Editing a minibinder against a peptidase M41 domain

The target is a peptidase M41 domain-containing protein from Phyllobacteriaceae, possibly one domain of it: MAIHEASHAVIRLCLGLGTLTKITVDAPNGGYLTWRTDELHELTEGFFTAVLAAIWAGRAGEEVIMKSFAASGGGDQAVATKLAYDMETAMGFGQTRPLLYRSAPDWRSHLINDPELSEHVNARLEAAYNTAREMVAKQREAIMHLAGALFVHDTLEGPELESHLQAVRELLVE

The starting design is a 63-residue minibinder: MNAYEILRKKAKEDLKVAQSAFFAFLDQALDSELPDDELMLKLIREVEETKERGEEYEYVERN

Structure prediction before any mutation:
């Protein structure tokens, strides 16, 4: 179903995190999107928090709109977990020891072996997921429009994509 | 364009390179054999090389 990919597209557009140049569900390893960077953001905790919500958008769309999950959601979960880990350990945004650089090459083992770090990483992921759910619910109509177009065409790019993105922008809720 | 406008333009261009590389890094880091720092530097170079060719860098988001 195209709702997963459309949710990524619409939420990232709402957050100002790029210009969509292609969206497809017709690929050997699942759907993908391509983006160009047009809006500039300082690399703050707020920026990375928005990125976490955008990573969660596909899964949030499945939960909120479809009321079900595809088994293929593990990739987004891994990407989100690594980013949240880096925020806690390498970027200075950690809740308990923000001044301590403690990133490890084997970050998965580090999470398993440090329950306090795991708790803080999970809290960050849960907060971002809740934001993604709220945004998906708010933008349901825009997501359904793009998903419908994607279901019919499998791949959108170029002028046809731009036409649908104009319609999406008109459907966005403030 | 005065000197401070030139400086501001350069700073914005550098930030655009960094943001493009960051999003590419998100897509590639879990599958790469390179350490994070080496991958990030490689991606920054790729974005810069694309800009030098007069092209727009596009990054992939796989799901």
């Amino acid at each position: 179903m195209a709702i997963h990919e459309a949710s990524h597209a619409v939420i990232r557009l709402c957050l100002g995190l790029g210009t969509l140049t292609k969206i497809t569900v017709d690929a050997p390893n699942g759907g993908y999107l391509t983006w160009r960077t047009d809006e500039l953001h300082e690399l703050t905790e707020g920026f990375f928090t928005a990125v976490l919500a955008a990573i969660w958008a596909g899964r949030a769309g499945e939960e909120v709109i479809m009321k079900s999950f595809a088994a293929s959601g593990g990739g987004d979960q891994a990407v989100a977990t690594k980013l949240a880990y880096d925020m806690e350990t390498a970027m200075g945004f950690g809740q308990t020891r923000p001044l301590l650089y403690r990133s490890a090459p084997d970050w998965r083992s580090h999470l398993i072996n440090d329950p306090e770090l795991s708790e803080h990483v999970n809290a960050r992921l849960e907060a971002a997921y809740n934001t993604a759910r709220e945004m998906v619910a708010k933008q349901r109509e825009a997501i359904m429009h793009l998903a419908g177009a994607l279901f019919v065409h499998d791949t959108l790019e170029g002028p046809e994509l731009e036409s649908h993105l104009q319609a999406v922008r008109e459907l966005l809720v403030e | 364009m005065n000197a401070y406008e030139i400086l501001r333009k350069k700073a914005k261009e550098d930030l655009k390179v960094a943001q493009s590389a960051f999003f590419a890094f998100l897509d590639q880091a879990l599958d790469s054999e390179l350490p994070d720092d080496e991958l990030m530097l490689k991606l920054i170079r790729e974005v810069e090389e694309t800009k030098e060719r007069g092209e727009e860098y596009e990054y992939v988001e796989r799901n």

The site has a nonpolar part and a polar part. The binder's second helix lies across target helices bearing Phe47, Phe48, Val51, Val79 and Leu83, and meets the target loop from Thr37 to Leu43. The binder's C-terminal strand pairs with the target strand at Leu33 and Trp35, near the polar target residues Glu5, His8 and Arg12.

Every structure and binding verdict here is computed, not measured. Each trial edits the template, meaning the best design so far, and is judged against it. Residues belong to the binder unless marked as the target's.

1. If Glu56 to Gln and Glu61 to Met are engineered into this binder, the target is predicted to find it a far looser partner. In the template, Glu56 rests against target Arg36, while Glu61 forms a salt bridge with target Arg12 and hydrogen bonds with target His8 and Trp35. The variant binds in a different modelled position, where neither new residue keeps a steady contact. Methionine's inability to replace those polar bonds is a plausible cause.

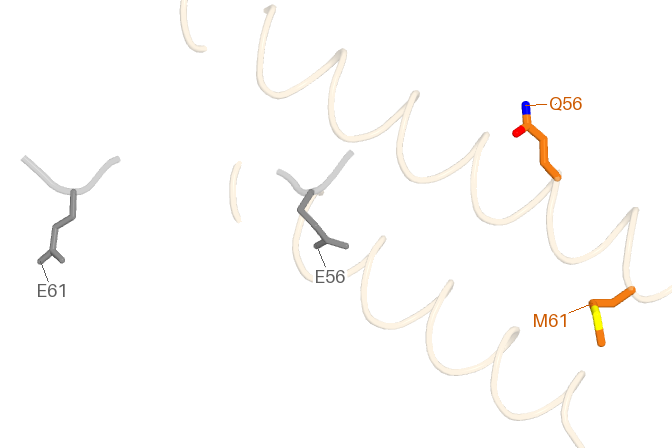
Glu61 to Met and Glu56 to Gln, with the old binder laid onto the new pose; old side chains are gray, new ones orange, and target residues, when near enough to draw, blue. Throughout, dashed lines are the polar contacts of just the one model drawn; a bond that most other predictions lack is treated as absent in the text.

2. Introduced into the binder, Lys12 to Thr and Glu58 to Asp give a predicted affinity that is severely compromised. Lys12, in the first helix, leans on target Leu40, and Glu58, just before the strand, on target Thr21. The binder shifts, leaving Thr12 grazing that leucine and Asp58 without a steady partner. Both replacements are shorter, so lost reach may contribute.

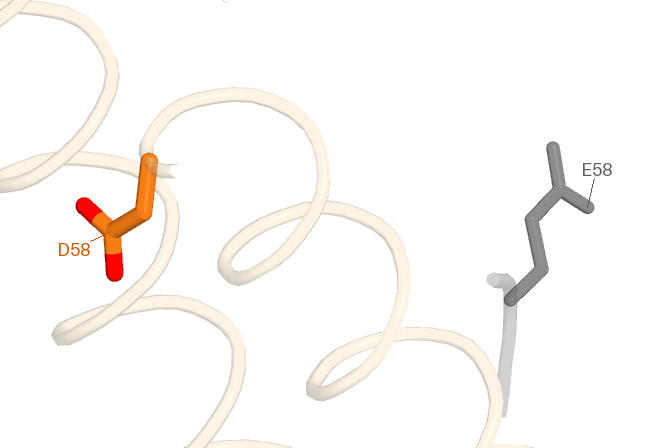
Glu58 to Asp, with the old binder laid onto the new pose.

3. Here's the takeaway for Leu15 to Phe and Ser20 to Ala: predicted binding improves. Both sit in the second helix. Where Leu15 only skims the target loop, Phe15 settles against target Leu40 and Glu42, while Ala20 gives up a hydrogen bond to target Thr37. Elsewhere, Asn2 and Tyr4 gain hydrogen bonds to the target's Ala90 backbone and Asp86, respectively, and Lys12 and Lys16 lose some loop contact. The gains apparently outweigh the losses, and both edits enter the template.

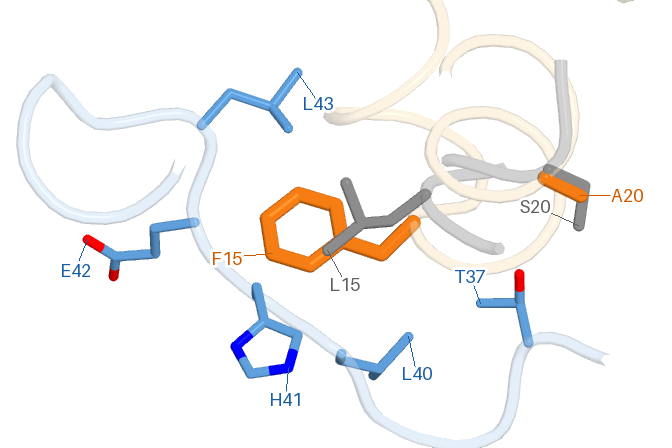
Leu15 to Phe and Ser20 to Ala, beside target Thr37, Leu40, His41, Glu42 and Leu43.

4. Here's my read on Arg8 to Lys and Phe22 to Ile: a loss in predicted affinity. Position 8, in the first helix, makes only glancing contact either way. Phe22 reaches from the second helix to target Phe47, Phe48, Val51 and Leu83, but isoleucine keeps just the phenylalanines. The smaller side chain probably underfills this nonpolar patch.

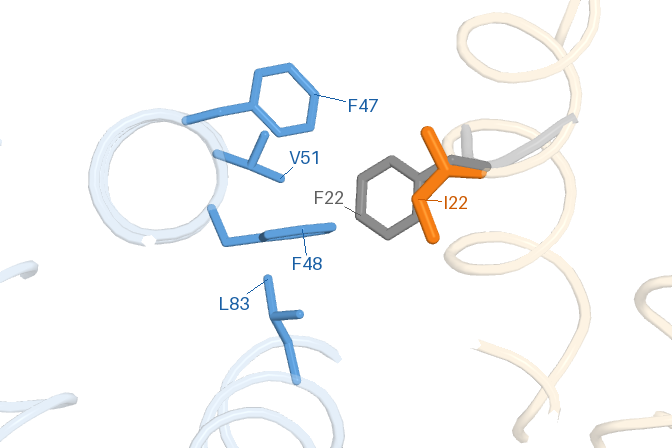
Phe22 to Ile, with target Phe47, Phe48, Val51 and Leu83.

5. I'd call Tyr59 to Val with Asn63 to Tyr a heavy loser for predicted binding. In the template, Tyr59 pairs with and lies against target Trp35, and hydrogen bonds to the target's Arg12 and Leu17 backbone. The terminal Asn63 hydrogen bonds to target Glu5 and His8. The variant cannot be placed reliably, so its contacts are unknown. Valine lacks tyrosine's ring and hydroxyl, and Tyr63 may be too bulky.

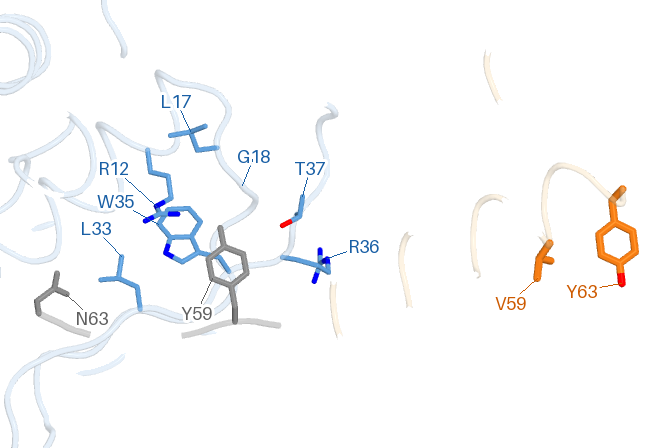
Asn63 to Tyr and Tyr59 to Val, laid onto the earlier pose near target Arg12, Leu17, Leu33 and Trp35.

6. For Phe15 to Leu with Leu30 to Asn, the computed verdict is strongly detrimental. Leu30, further along the second helix, nestles among target Ala78, Val79, Lys82 and Trp107. In the variant's altered pose, Asn30 has no lasting contact, and Leu15 keeps target Leu40 but loses target Glu42. Since the starting design already accommodates Leu15, I suspect the polar amide on a largely greasy surface.

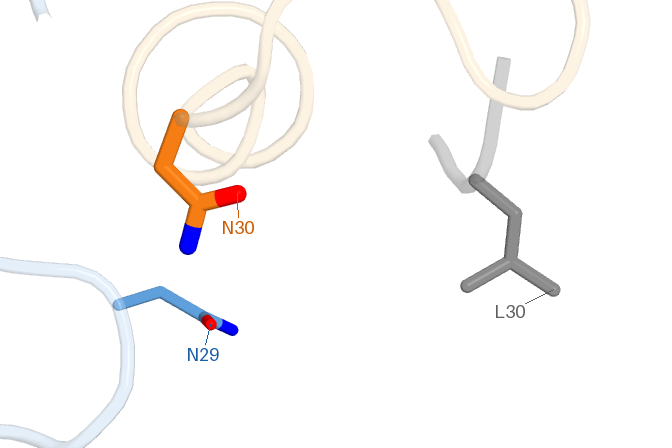
Leu30 to Asn, with the old binder laid onto the new pose and target Asn29 drawn.

7. With Lys16 to Arg and Glu61 to Gln engineered in, the target is expected to find this binder a much looser partner. In the template, Lys16 of the second helix touches target Leu40; the variant has no dependable pose. Glutamine keeps the shape of Glu61 but drops the charge that pairs with target Arg12. That could explain the result, although the new arginine may share the blame.

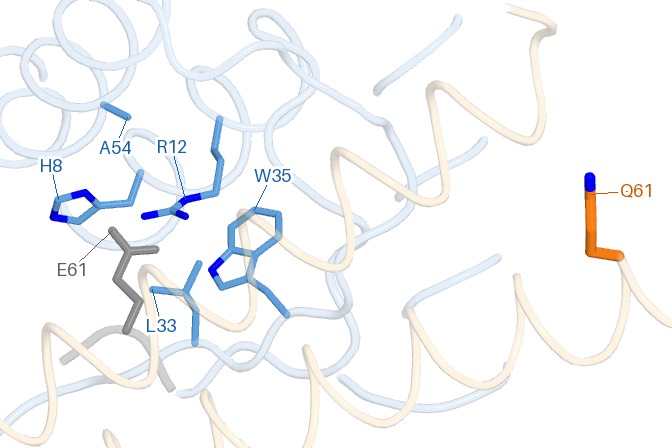
Glu61 to Gln, laid onto the earlier pose near target His8, Arg12, Leu33 and Trp35.

8. Introduced together, Lys16 to Arg and Leu30 to Val give a modelled affinity that is badly compromised. The binder's placement is again uncertain. Valine stays nonpolar, but it is shorter than leucine and less comfortable in a helix, so it may fit poorly against target Val79 and Trp107. Its effect cannot be separated from that of Arg16.

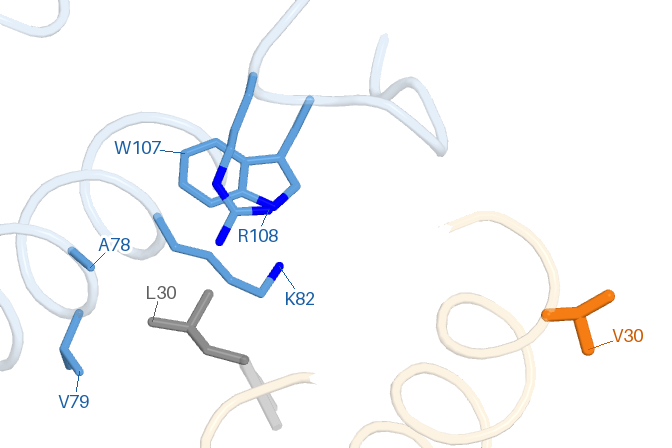
Leu30 to Val, laid onto the earlier pose near target Ala78, Val79, Lys82 and Trp107.

9. The takeaway for Lys16 to His and Glu58 to Ala: predicted binding deteriorates sharply. The original side chains touch target Leu40 and Thr21, respectively, and no convincing pose emerges once they are replaced. Those modest contacts do not readily explain so large a drop.

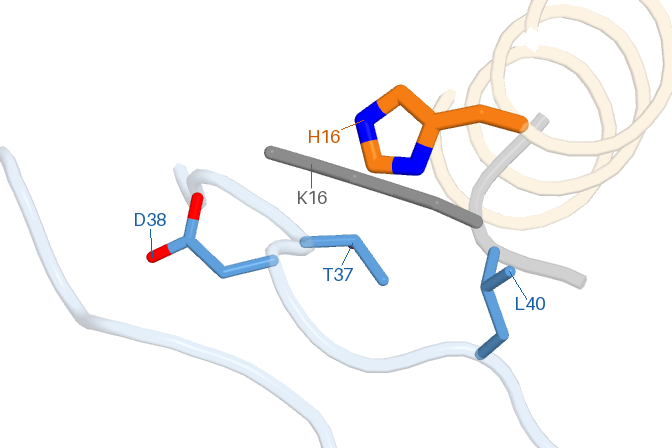
Lys16 to His, beside target Thr37, Asp38 and Leu40.

10. My read on Leu30 to Asn and Glu61 to Gly: a large loss in expected affinity. The variant finds no trustworthy position. It gives up both the leucine against target Val79 and Trp107 and the carboxylate facing target Arg12, so helix and strand may lose their footing together. Glycine could also make the strand floppier.

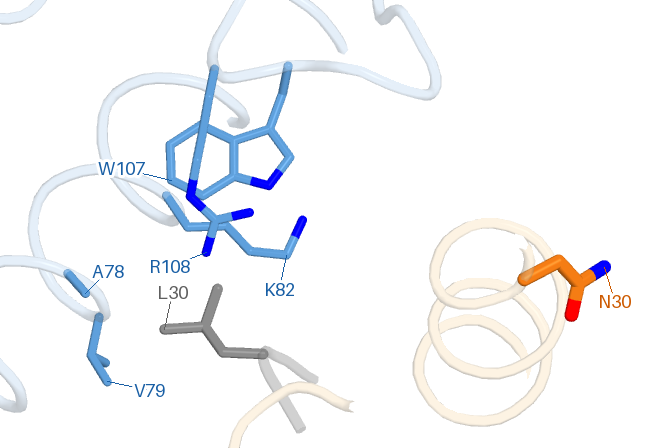
Leu30 to Asn, laid onto the earlier pose near target Ala78, Val79, Lys82 and Trp107.

11. I'd call Phe23 to Lys with Glu61 to Ala a predicted loser for binding, by a wide margin. In the template, Phe23 of the second helix lies against target Arg12, Leu17, Phe47 and Val51. The new arrangement is unresolved, but the chemistry suggests trouble: a positive charge replaces a ring beside target Arg12 just as that arginine loses its negative partner.

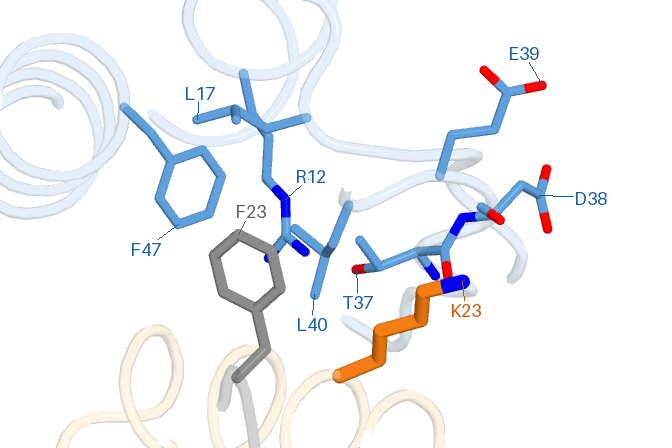
Phe23 to Lys, with target residues including Arg12, Leu17 and Phe47.

12. For Ala11 to Val with Phe22 to Met, the computed verdict is detrimental. Position 11, in the first helix, touches target Leu43 either way. Met22, like isoleucine earlier, keeps target Phe47 and Phe48 but misses target Val51 and Leu83. Leu26 also loses target Leu83, and Asn2 its bond to target Ala90, though Glu58 gains one to target Thr21. The repeated pattern suggests that this patch suits an aromatic ring.

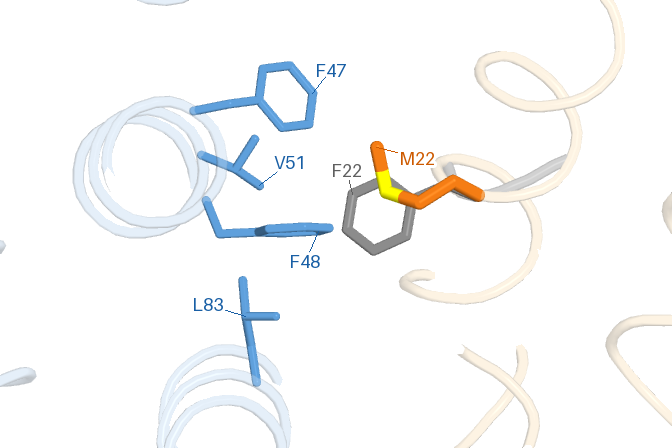
Phe22 to Met, with target Phe47, Phe48, Val51 and Leu83.

13. If Glu56 to Leu and Glu61 to Ser are built in, the target is predicted to find the binder a far looser partner. No pose is reliable enough to read. Leucine removes a negative charge near target Asp38, which might help by itself, but serine is short and uncharged, and probably cannot replace Glu61 among target His8, Arg12 and Trp35.

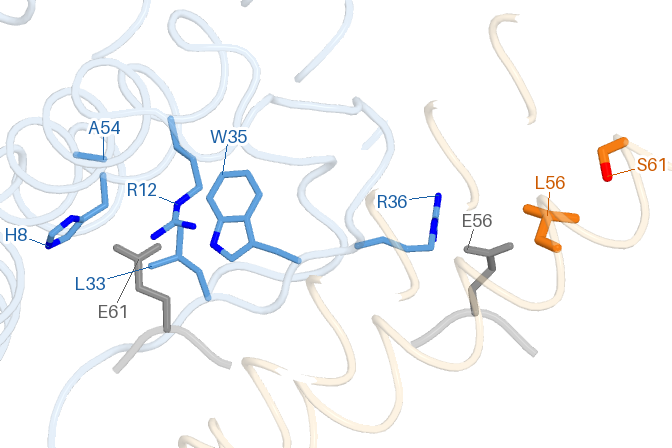
Glu61 to Ser and Glu56 to Leu, laid onto the earlier pose near target His8, Arg12, Trp35 and Arg36.

14. Introduced into the binder, Ala20 to Ser and Asp27 to Tyr give a predicted affinity that is improved. Ser20 restores the hydrogen bond to target Thr37. Asp27, also in the second helix, has no steady partner, whereas tyrosine lays its ring on target Val79 and hydrogen bonds to target Arg12. A ring with a polar tip seems well suited to this mixed surface, though either edit could drive the gain. Both join the template.

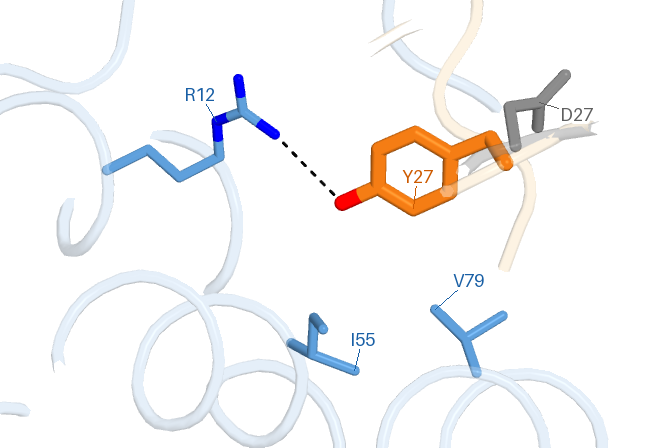
Asp27 to Tyr, with target Arg12, Ile55 and Val79.

15. Here's the takeaway for Tyr4 to Leu and Leu7 to Phe: modelled binding deteriorates. In the first helix, Leu4 still touches target Asp86, Ala90 and Met91, but cannot make tyrosine's hydrogen bond to the aspartate. Phe7 meets target Leu43 just as leucine does. Ser20 also loses its bond to target Thr37, and Gln19 and Phe22 lose some packing. The missing hydrogen bonds may account for part of the decline.

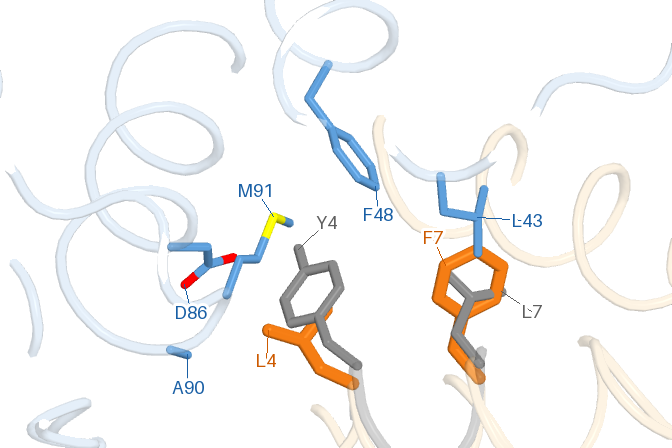
Tyr4 to Leu and Leu7 to Phe, with target Leu43, Phe48, Asp86, Ala90 and Met91.

16. Here's my read on Arg8 to Gln and Phe15 to Gln: a gain in predicted affinity. Position 8 trades a hydrogen bond to the backbone of target Met91 for one to that of target Leu43. Phe15 by now lies along target Leu40 through Leu43; Gln15 keeps target Leu40 and bonds to the backbone of target His41. Amides may suit this loop because they can satisfy its backbone groups, though neither edit is tested alone. Both are kept.

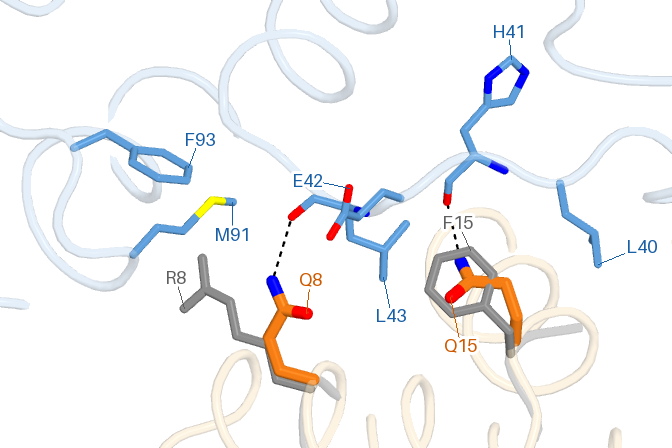
Phe15 to Gln and Arg8 to Gln, with target Leu40, His41, Glu42, Leu43, Met91 and Phe93.

The best design overall comes from trial 16: MNAYEILQKKAKEDQKVAQSAFFAFLYQALDSELPDDELMLKLIREVEETKERGEEYEYVERN

Its net edits are Arg8 to Gln, Leu15 to Gln and Asp27 to Tyr, with position 20 back at serine. It is predicted to bind far better than the starting design, and its interface is modelled with confidence.

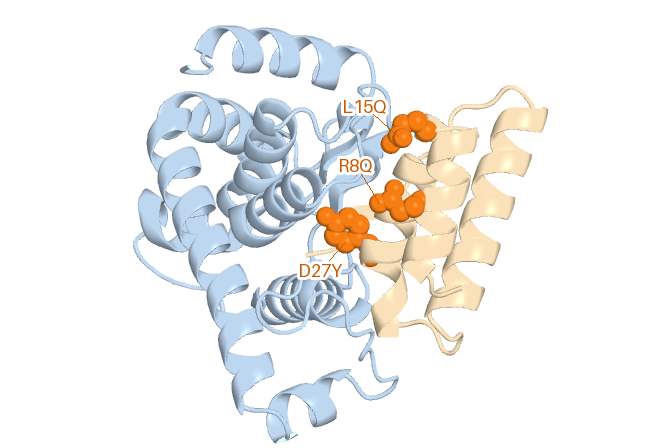
The whole final complex, with the target pale blue, the binder pale orange and side chains that differ from the start as orange spheres.

So what does this target want? The predictions favor a large nonpolar face on the second helix: Phe22 and Phe23 against the target's Phe47 and Val51, and Leu26 and Leu30 around target Val79. Beside them, Tyr27 links that surface to target Arg12. Around the edge they favor hydrogen bonding side chains, with Gln8, Gln15 and Gln19 reaching the target loop's backbone, Ser20 meeting target Thr37, and Tyr4 meeting target Asp86. At the C-terminal end, they favor keeping Tyr59, Asn63 and the negatively charged Glu61 opposite target Arg12.

The predictions argue against removing that charge, since every variant lacking Glu61 fares far worse. They also disfavor variants that lose the ring at position 22 or 23, shorten Leu30 or make it polar, or replace Lys16 or Glu58. All these edits come in pairs, so the firmest lessons are those that recur with different companions and fit the contacts, at positions 22, 30 and 61.